Mutations in a minibinder against a betaproteobacterial zinc-binding protein

The target was a zinc-binding protein from Betaproteobacteria, with this sequence: MRSRSLPLVYACSGCSSVAQAANHLAVKLDREGKAEMSCISGVGGGVRSLVKTARSGRPVLALDGCALACVKACLANAGVQPDIHLVLNQLGARKRYQADCSEAELAVADAVVTEAAEALQRKIGRAAGADVLVDS

The starting minibinder had this sequence: HENTPAEVRELLLRAAKVLLEAPLSARNGERFIAVAEEDMGVLSPADQREVRRAIAEFRARIRAQ

The predicted pose of the binder on its target:
Amino acid sequence: MRSRSLPLVYACSGCSSVAQAANHLAVKLDREGKAEMSCISGVGGGVRSLVKTARSGRPVLALDGCALACVKACLANAGVQPDIHLVLNQLGARKRYQADCSEAELAVADAVVTEAAEALQRKIGRAAGADVLVDS
Amino acid sequence: HENTPAEVRELLLRAAKVLLEAPLSARNGERFIAVAEEDMGVLSPADQREVRRAIAEFRARIRAQ
Repeated sequence: MRSRSLPLVYACSGCSSVAQAANHLAVKLDREGKAEMSCISGVGGGVRSLVKTARSGRPVLALDGCALACVKACLANAGVQPDIHLVLNQLGARKRYQADCSEAELAVADAVVTEAAEALQRKIGRAAGADVLVDS
Repeated sequence: HENTPAEVRELLLRAAKVLLEAPLSARNGERFIAVAEEDMGVLSPADQREVRRAIAEFRARIRAQ
């Protein structure tokens, strides 16, 4: 069971390269114990327990693939503003359909996303003061 | 899909900005640097100097911590 001391991560689940990269990186954070990935579709669908988790006061990392910012919009509809919002195509990853991000694109995004999760994890462990990488 | 030279340029110049502006740890910054160095040869000499300048500044920041 993940500790309530982990930040939450929500990721885009669309079919574009950058949406799939966002989902991949959120799963990676969860497996590494740096964040708890929760279900953005449950939040968007108004599923009570998942909305309650999103509104719990835990720090929130939102990963969108592109400027449509569907994850941020779902969270906003539930009354949640992410503490850090990253848009992967603003980090150099090109949005593609029917293709994946390159290894280089993914590695750059991975470094930024990992740092953001670690910053939120440090915020939970002590007073706020983490400067975030990219803000919405 | 493989990046075109223009896509590599865009990626590496944006990555250079991230190195300069974001508080990356040594581990996370060096992982990204290794990827950038693999593709550096695609860049013009001027763009290579820009990316290398950002890398050098990042490493200096890490040493000062």

All structures and binding effects described here came from computation, not from measurement.

Against the target, H1S at the binder's N-terminus made for a worse predicted binder than the starting design. It replaced an imidazole ring with a small hydroxyl side chain. Neither version could be placed reliably on the target, so no contact explained the difference.

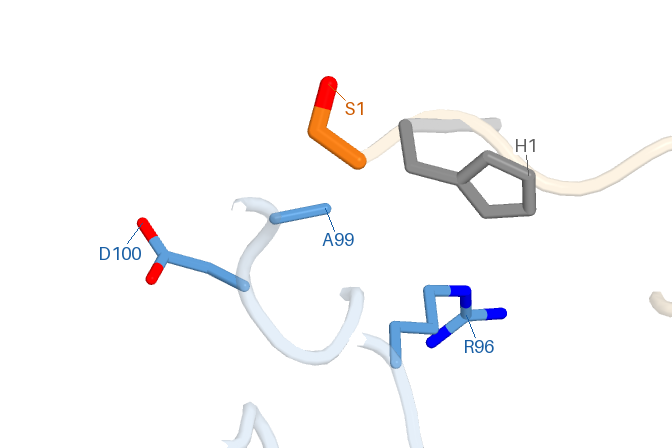
H1S near target R96, A99 and D100, with the old side chain in gray, the new one in orange and target residues in blue. In every panel, a dashed line is a polar contact in that particular model; a bond that most other predictions lack is treated as absent in the text.

The predicted effect of N28H, in the binder's second helix, was weaker engagement than the starting design's. A compact amide became a bulkier ring with different hydrogen-bonding geometry, but the binding mode was uncertain with either, leaving the cause open.

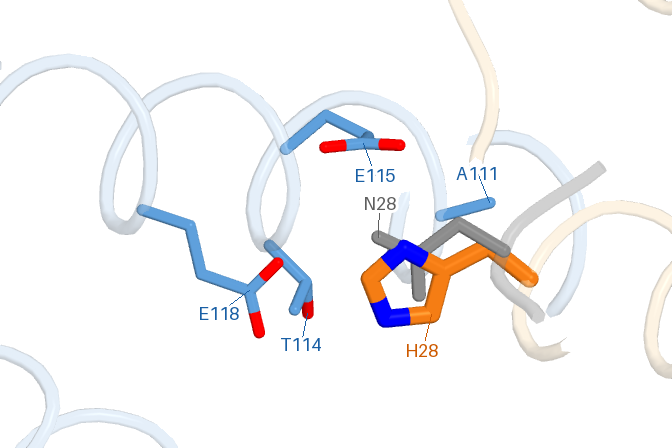
N28H with target A111, T114, E115 and E118.

After E7H in the first helix and S25H in the loop between the first two helices, computed affinity stood below that of the starting design. This mutant gave up a negative charge and added two rings without settling into a defined position. Neither mutation could be blamed individually.

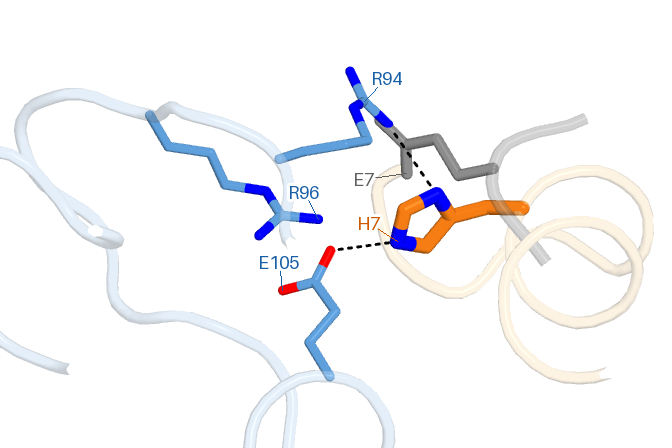
E7H with target R94, R96 and E105.

E10A modified the binder's first helix, and predicted affinity fell. Alanine generally suits a helix but cannot form the salt bridges that glutamate can. With no dependable model of either complex, it was unclear whether that mattered.

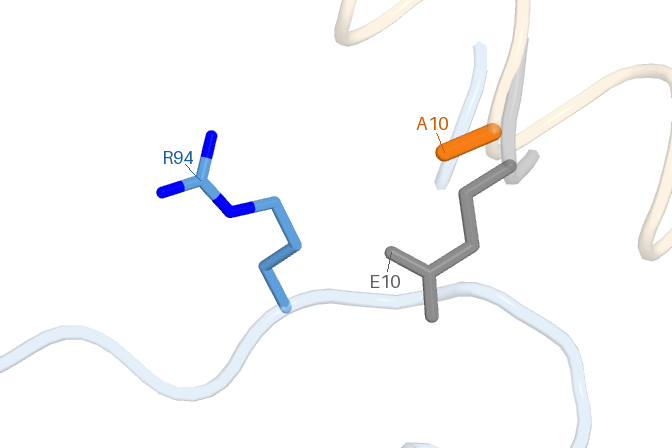
E10A with target R94.

L11Q, also in the first helix, made for a poorer binder in the predictions. Exchanging leucine for a polar amide may have cost useful hydrophobic surface, although this was an inference from chemistry alone, since the placement on the target stayed unresolved.

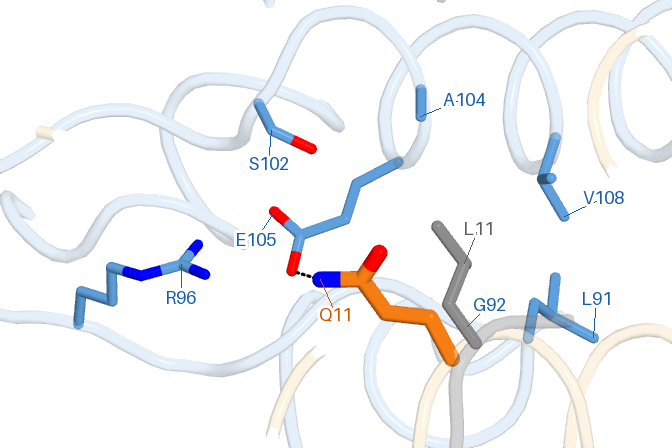
L11Q with target residues including L91, G92, A104, E105 and V108.

The effect of N28S in the second helix was to reduce modelled engagement, again without a trustworthy view of the contacts. Both the larger histidine and the shorter serine had now ranked below asparagine, suggesting that its reach or its amide group suited this position.

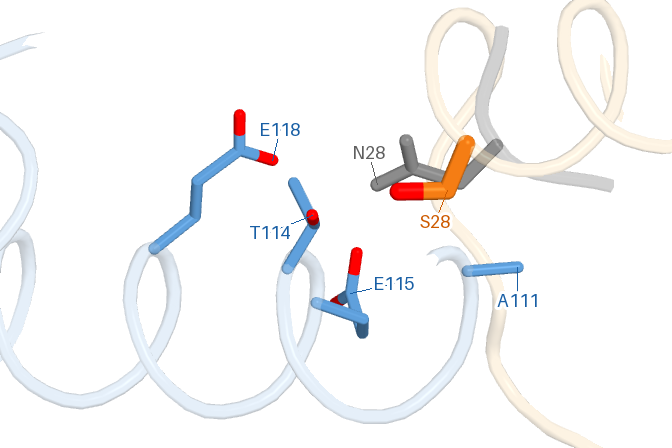
N28S with target A111, T114, E115 and E118.

With E10L in the first helix and F32Y in the second, expected affinity was lower than the starting design's. One mutation replaced a carboxylate with a hydrophobic group, and the other added a hydroxyl to an already large ring. The complex was too uncertain to explain the result, and the starting sequence remained the best design so far.

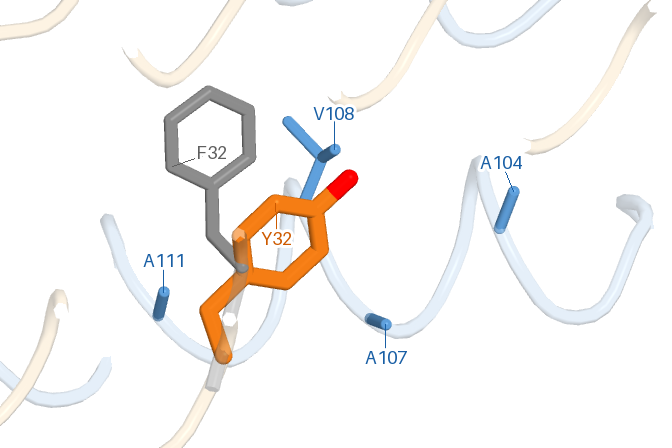
F32Y with target A104, A107, V108 and A111.

V18I lengthened a side chain in the first helix by one carbon, and predicted affinity rose. The binder, previously without a reliable placement, now took a defined position with its I18 against target L91. Isoleucine probably reached this hydrophobic neighbor more easily than valine. The mutation was carried forward.

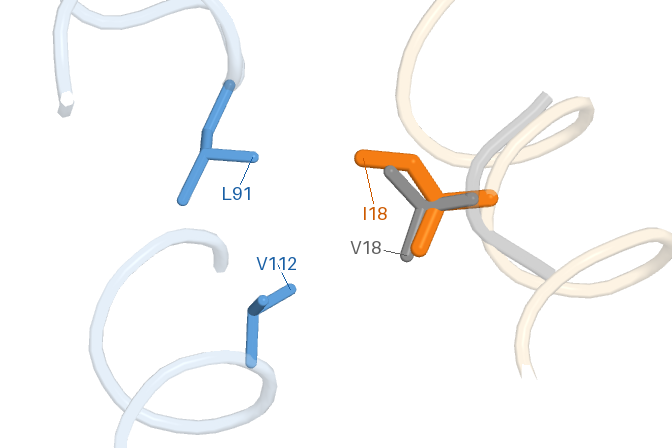
V18I with target L91 and V112.

Together, L24N in the connecting loop and V35M in the second helix made for a far worse predicted binder than the best design so far. Binder L24 had rested against target E115, and binder V35 against target A104 and A107, whereas the mutant had no clear binding mode. Asparagine may have been too polar for the first site, or methionine too long for the close fit against two alanines, but their effects were not separated.

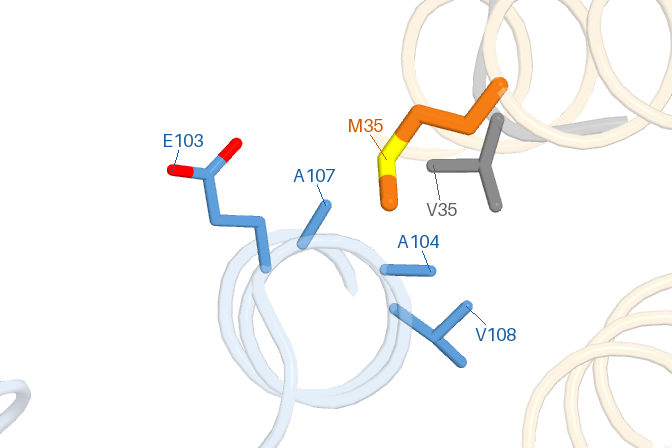
V35M, with the mutant superimposed on the earlier design's pose, beside target E103, A104, A107 and V108.

The computed effect of R14P in the first helix was a large drop in engagement. Binder R14 had hydrogen-bonded to the backbone of target Q90, and with proline the binder could no longer be positioned with confidence. Proline lacks both arginine's long side chain and the backbone NH that a helix needs, so the damage may have extended beyond that bond.

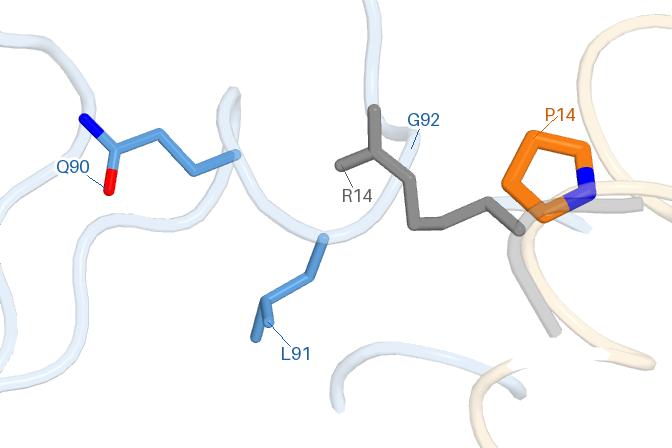
R14P with target Q90, L91 and G92.

After E7F in the first helix and R31K in the second, predicted affinity stood far below that of the best design so far. Binder E7 had formed salt bridges with target R94 and R96. Binder R31, though close to the like charge of target K28, had paired with target D110, lain against A111 and hydrogen-bonded to T114. The mutant lost its defined placement. Phenylalanine cannot pair charges with arginine, and lysine offers fewer hydrogen bonds than a guanidinium group, so either mutation could have contributed.

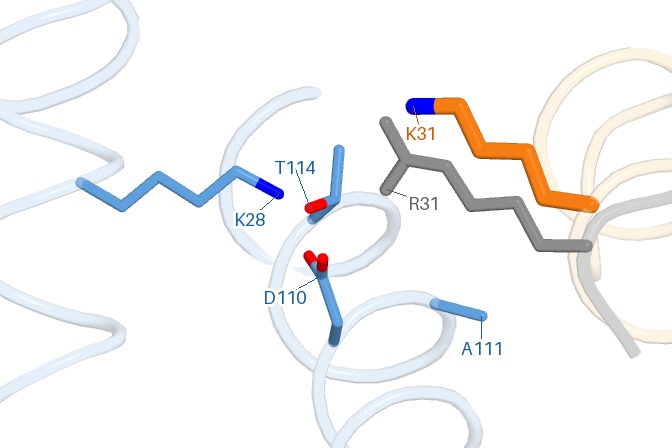
R31K with target K28, D110, A111 and T114.

H1S at the N-terminus and D39H in the second helix were made together, and modelled affinity rose. Binder H1 had leaned on and hydrogen-bonded to target R96, while S1 bonded to the backbone of target D100 instead. Binder D39 had only grazed target A104, whereas H39 packed against it. Removing a carboxylate may also have suited this acidic stretch of the target. H1S alone had ranked worse, but in a design lacking I18, so the gain could not be assigned to D39H. Both mutations were kept.

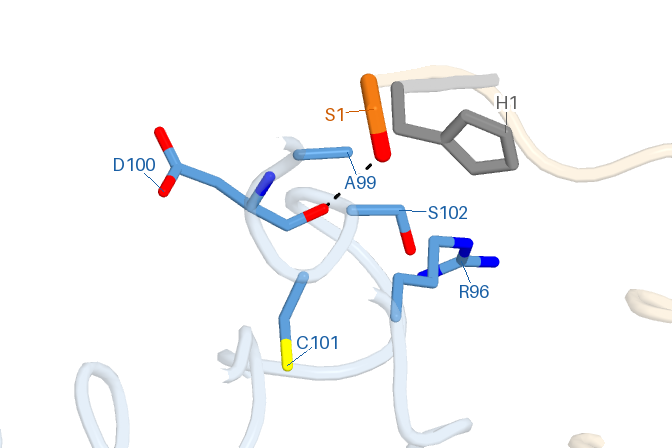
H1S with target R96, A99, D100, C101 and S102.

Against the target, A22I in the connecting loop made for a better predicted binder. Alanine had made no consistent contact, while isoleucine just reached target V112, and binder N28 gained packing against target T114. Because the direct contact was so light, the larger hydrophobic side chain may have helped partly by settling the loop and the adjoining helix. This mutant became the best design so far.

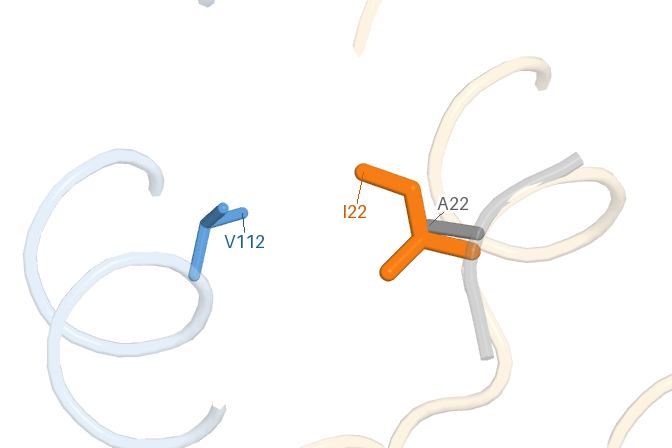
A22I with target V112.

The predicted effect of R14Y in the first helix was sharply reduced engagement. Tyrosine traded the hydrogen bond to the backbone of target Q90 for packing against target L91 and V108, and binder I18 shifted from target L91 to V112. The salt bridge from binder E10 to target R94 disappeared, as did the backbone hydrogen bond from binder S25 to target E115. The ring seemed to gain its contacts by displacing others across the interface, and arginine was retained.

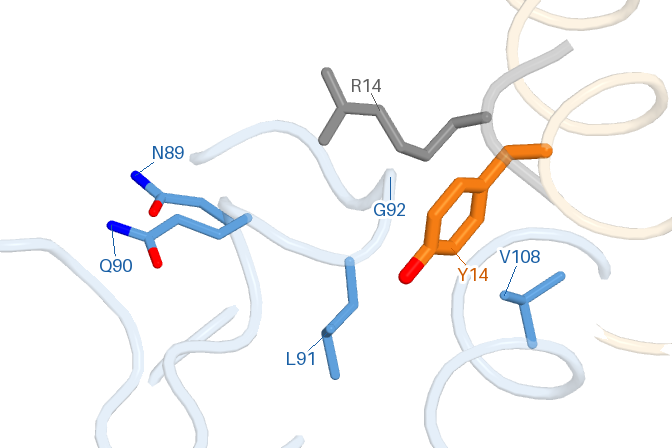
R14Y with target N89, Q90, L91, G92 and V108.

Computed affinity after S1D, at the binder's N-terminus, was far below that of the best design so far. Serine's hydrogen bond to the backbone of target D100 gave way to glancing contacts with target D100, S102 and E103, and binder E10 lost its salt bridge to target R94. Aspartate has no hydroxyl to donate that bond, and its charge was probably repelled by the target's nearby carboxylates.

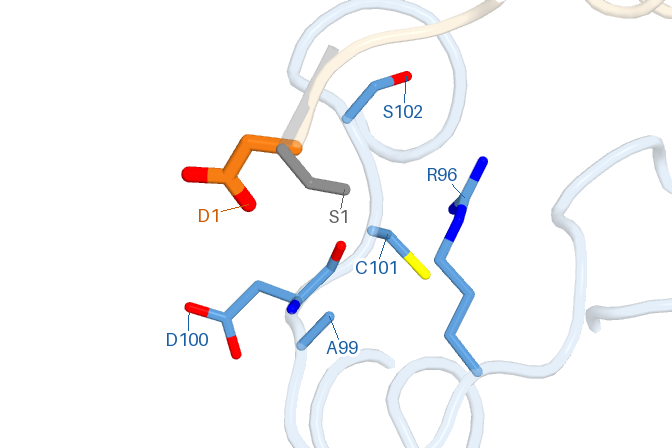
S1D with target R96, A99, D100, C101 and S102.

L24I moved the branch point of a side chain in the connecting loop, and expected affinity held about steady. Both isomers lay against target E115, apparently supplying similar hydrophobic surface. Binder A15 and V35 gained contact with target V108, and binder R31 with target A111, but these additions brought no clear benefit. Leucine stayed in the design.

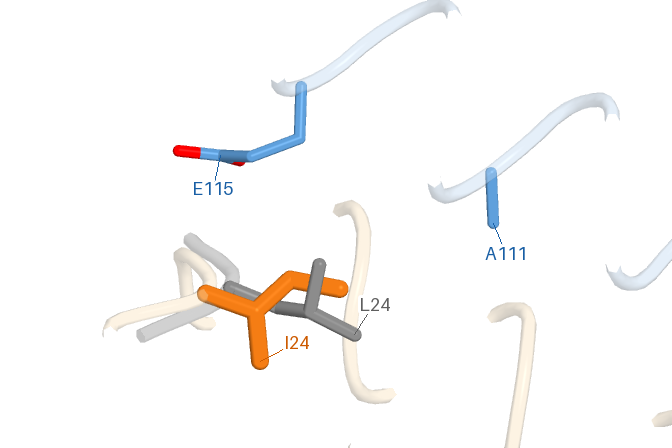
L24I with target A111 and E115.

F32V, in the second helix, made for a far better predicted binder than the best design so far. Phenylalanine had covered target V108, A111 and V112, whereas valine only brushed A111. Elsewhere, however, binder I18 and I22 gained packing against target V112, and binder R14 against target G92. The bulky ring had plausibly held its neighbors away from the target. That reading was compatible with the poorer result for the mutant containing F32Y, although E10L had confounded that comparison. F32V was kept.

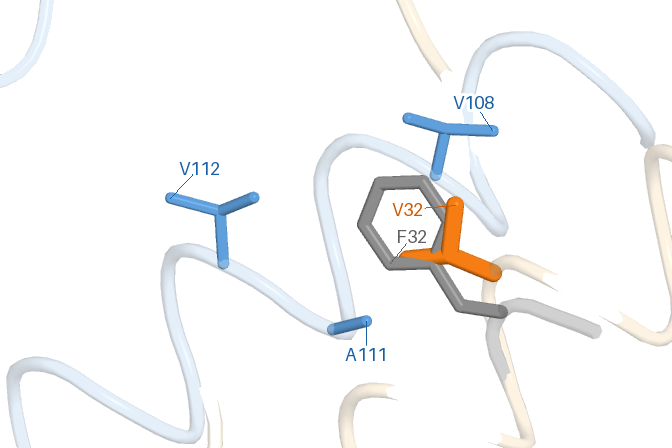
F32V with target V108, A111 and V112.

The best design overall carried H1S, V18I, A22I, F32V and D39H. It had a confidently modelled interface and ranked far above the start in predicted binding. Its sequence was: SENTPAEVRELLLRAAKILLEIPLSARNGERVIAVAEEHMGVLSPADQREVRRAIAEFRARIRAQ

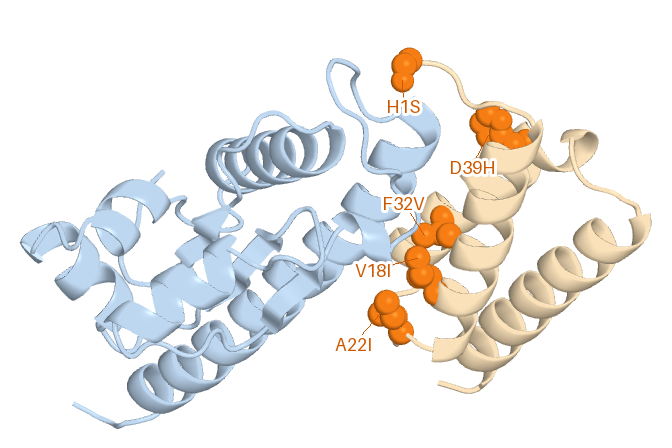
The final complex, with the target in pale blue, the binder in pale orange and side chains that differ from the start as orange spheres.

The predictions favored a center of medium-sized aliphatic side chains, laid over target L91 and G92 and the helical face bearing A104, V108 and V112. Binder L11 and V35 met target A104 and V108, binder I18 spanned target L91 and V112, and binder I22 and L24 also reached V112. Isoleucine outranked the smaller originals at binder positions 18 and 22, leucine and isoleucine were comparable at 24, and valine was much preferred to phenylalanine at 32. Binder H39 added packing on target A104, though it was never tested alone.

Around that center, the favored design matched the target's charges and hydrogen-bonding groups. Acidic binder E7 paired with target R94 and R96, and binder E10 with R94, while binder R27 and R31 paired with target E118 and D110, respectively. Small, neutral polar residues supplied hydrogen bonds: binder S1 to the backbone of target D100, N3 to target S102 and E105, S25 to target E115, and N28 to target E115 and E118. Several of these roles rested on the modelled structure without an isolating mutation. Arginine was the best residue tried at binder position 14, where it ended up lying along target L91 and G92.

The predictions weighed most clearly against aspartate at binder position 1, proline or tyrosine at 14, and the phenyl ring at 32. With less structural support, they also disfavored removing the acid at 10, making 11 polar, or replacing asparagine at 28. The pairs L24N with V35M and E7F with R31K were both strongly disfavored. Overall, they favored side chains sized to let their neighbors reach the target while leaving the surrounding polar contacts intact.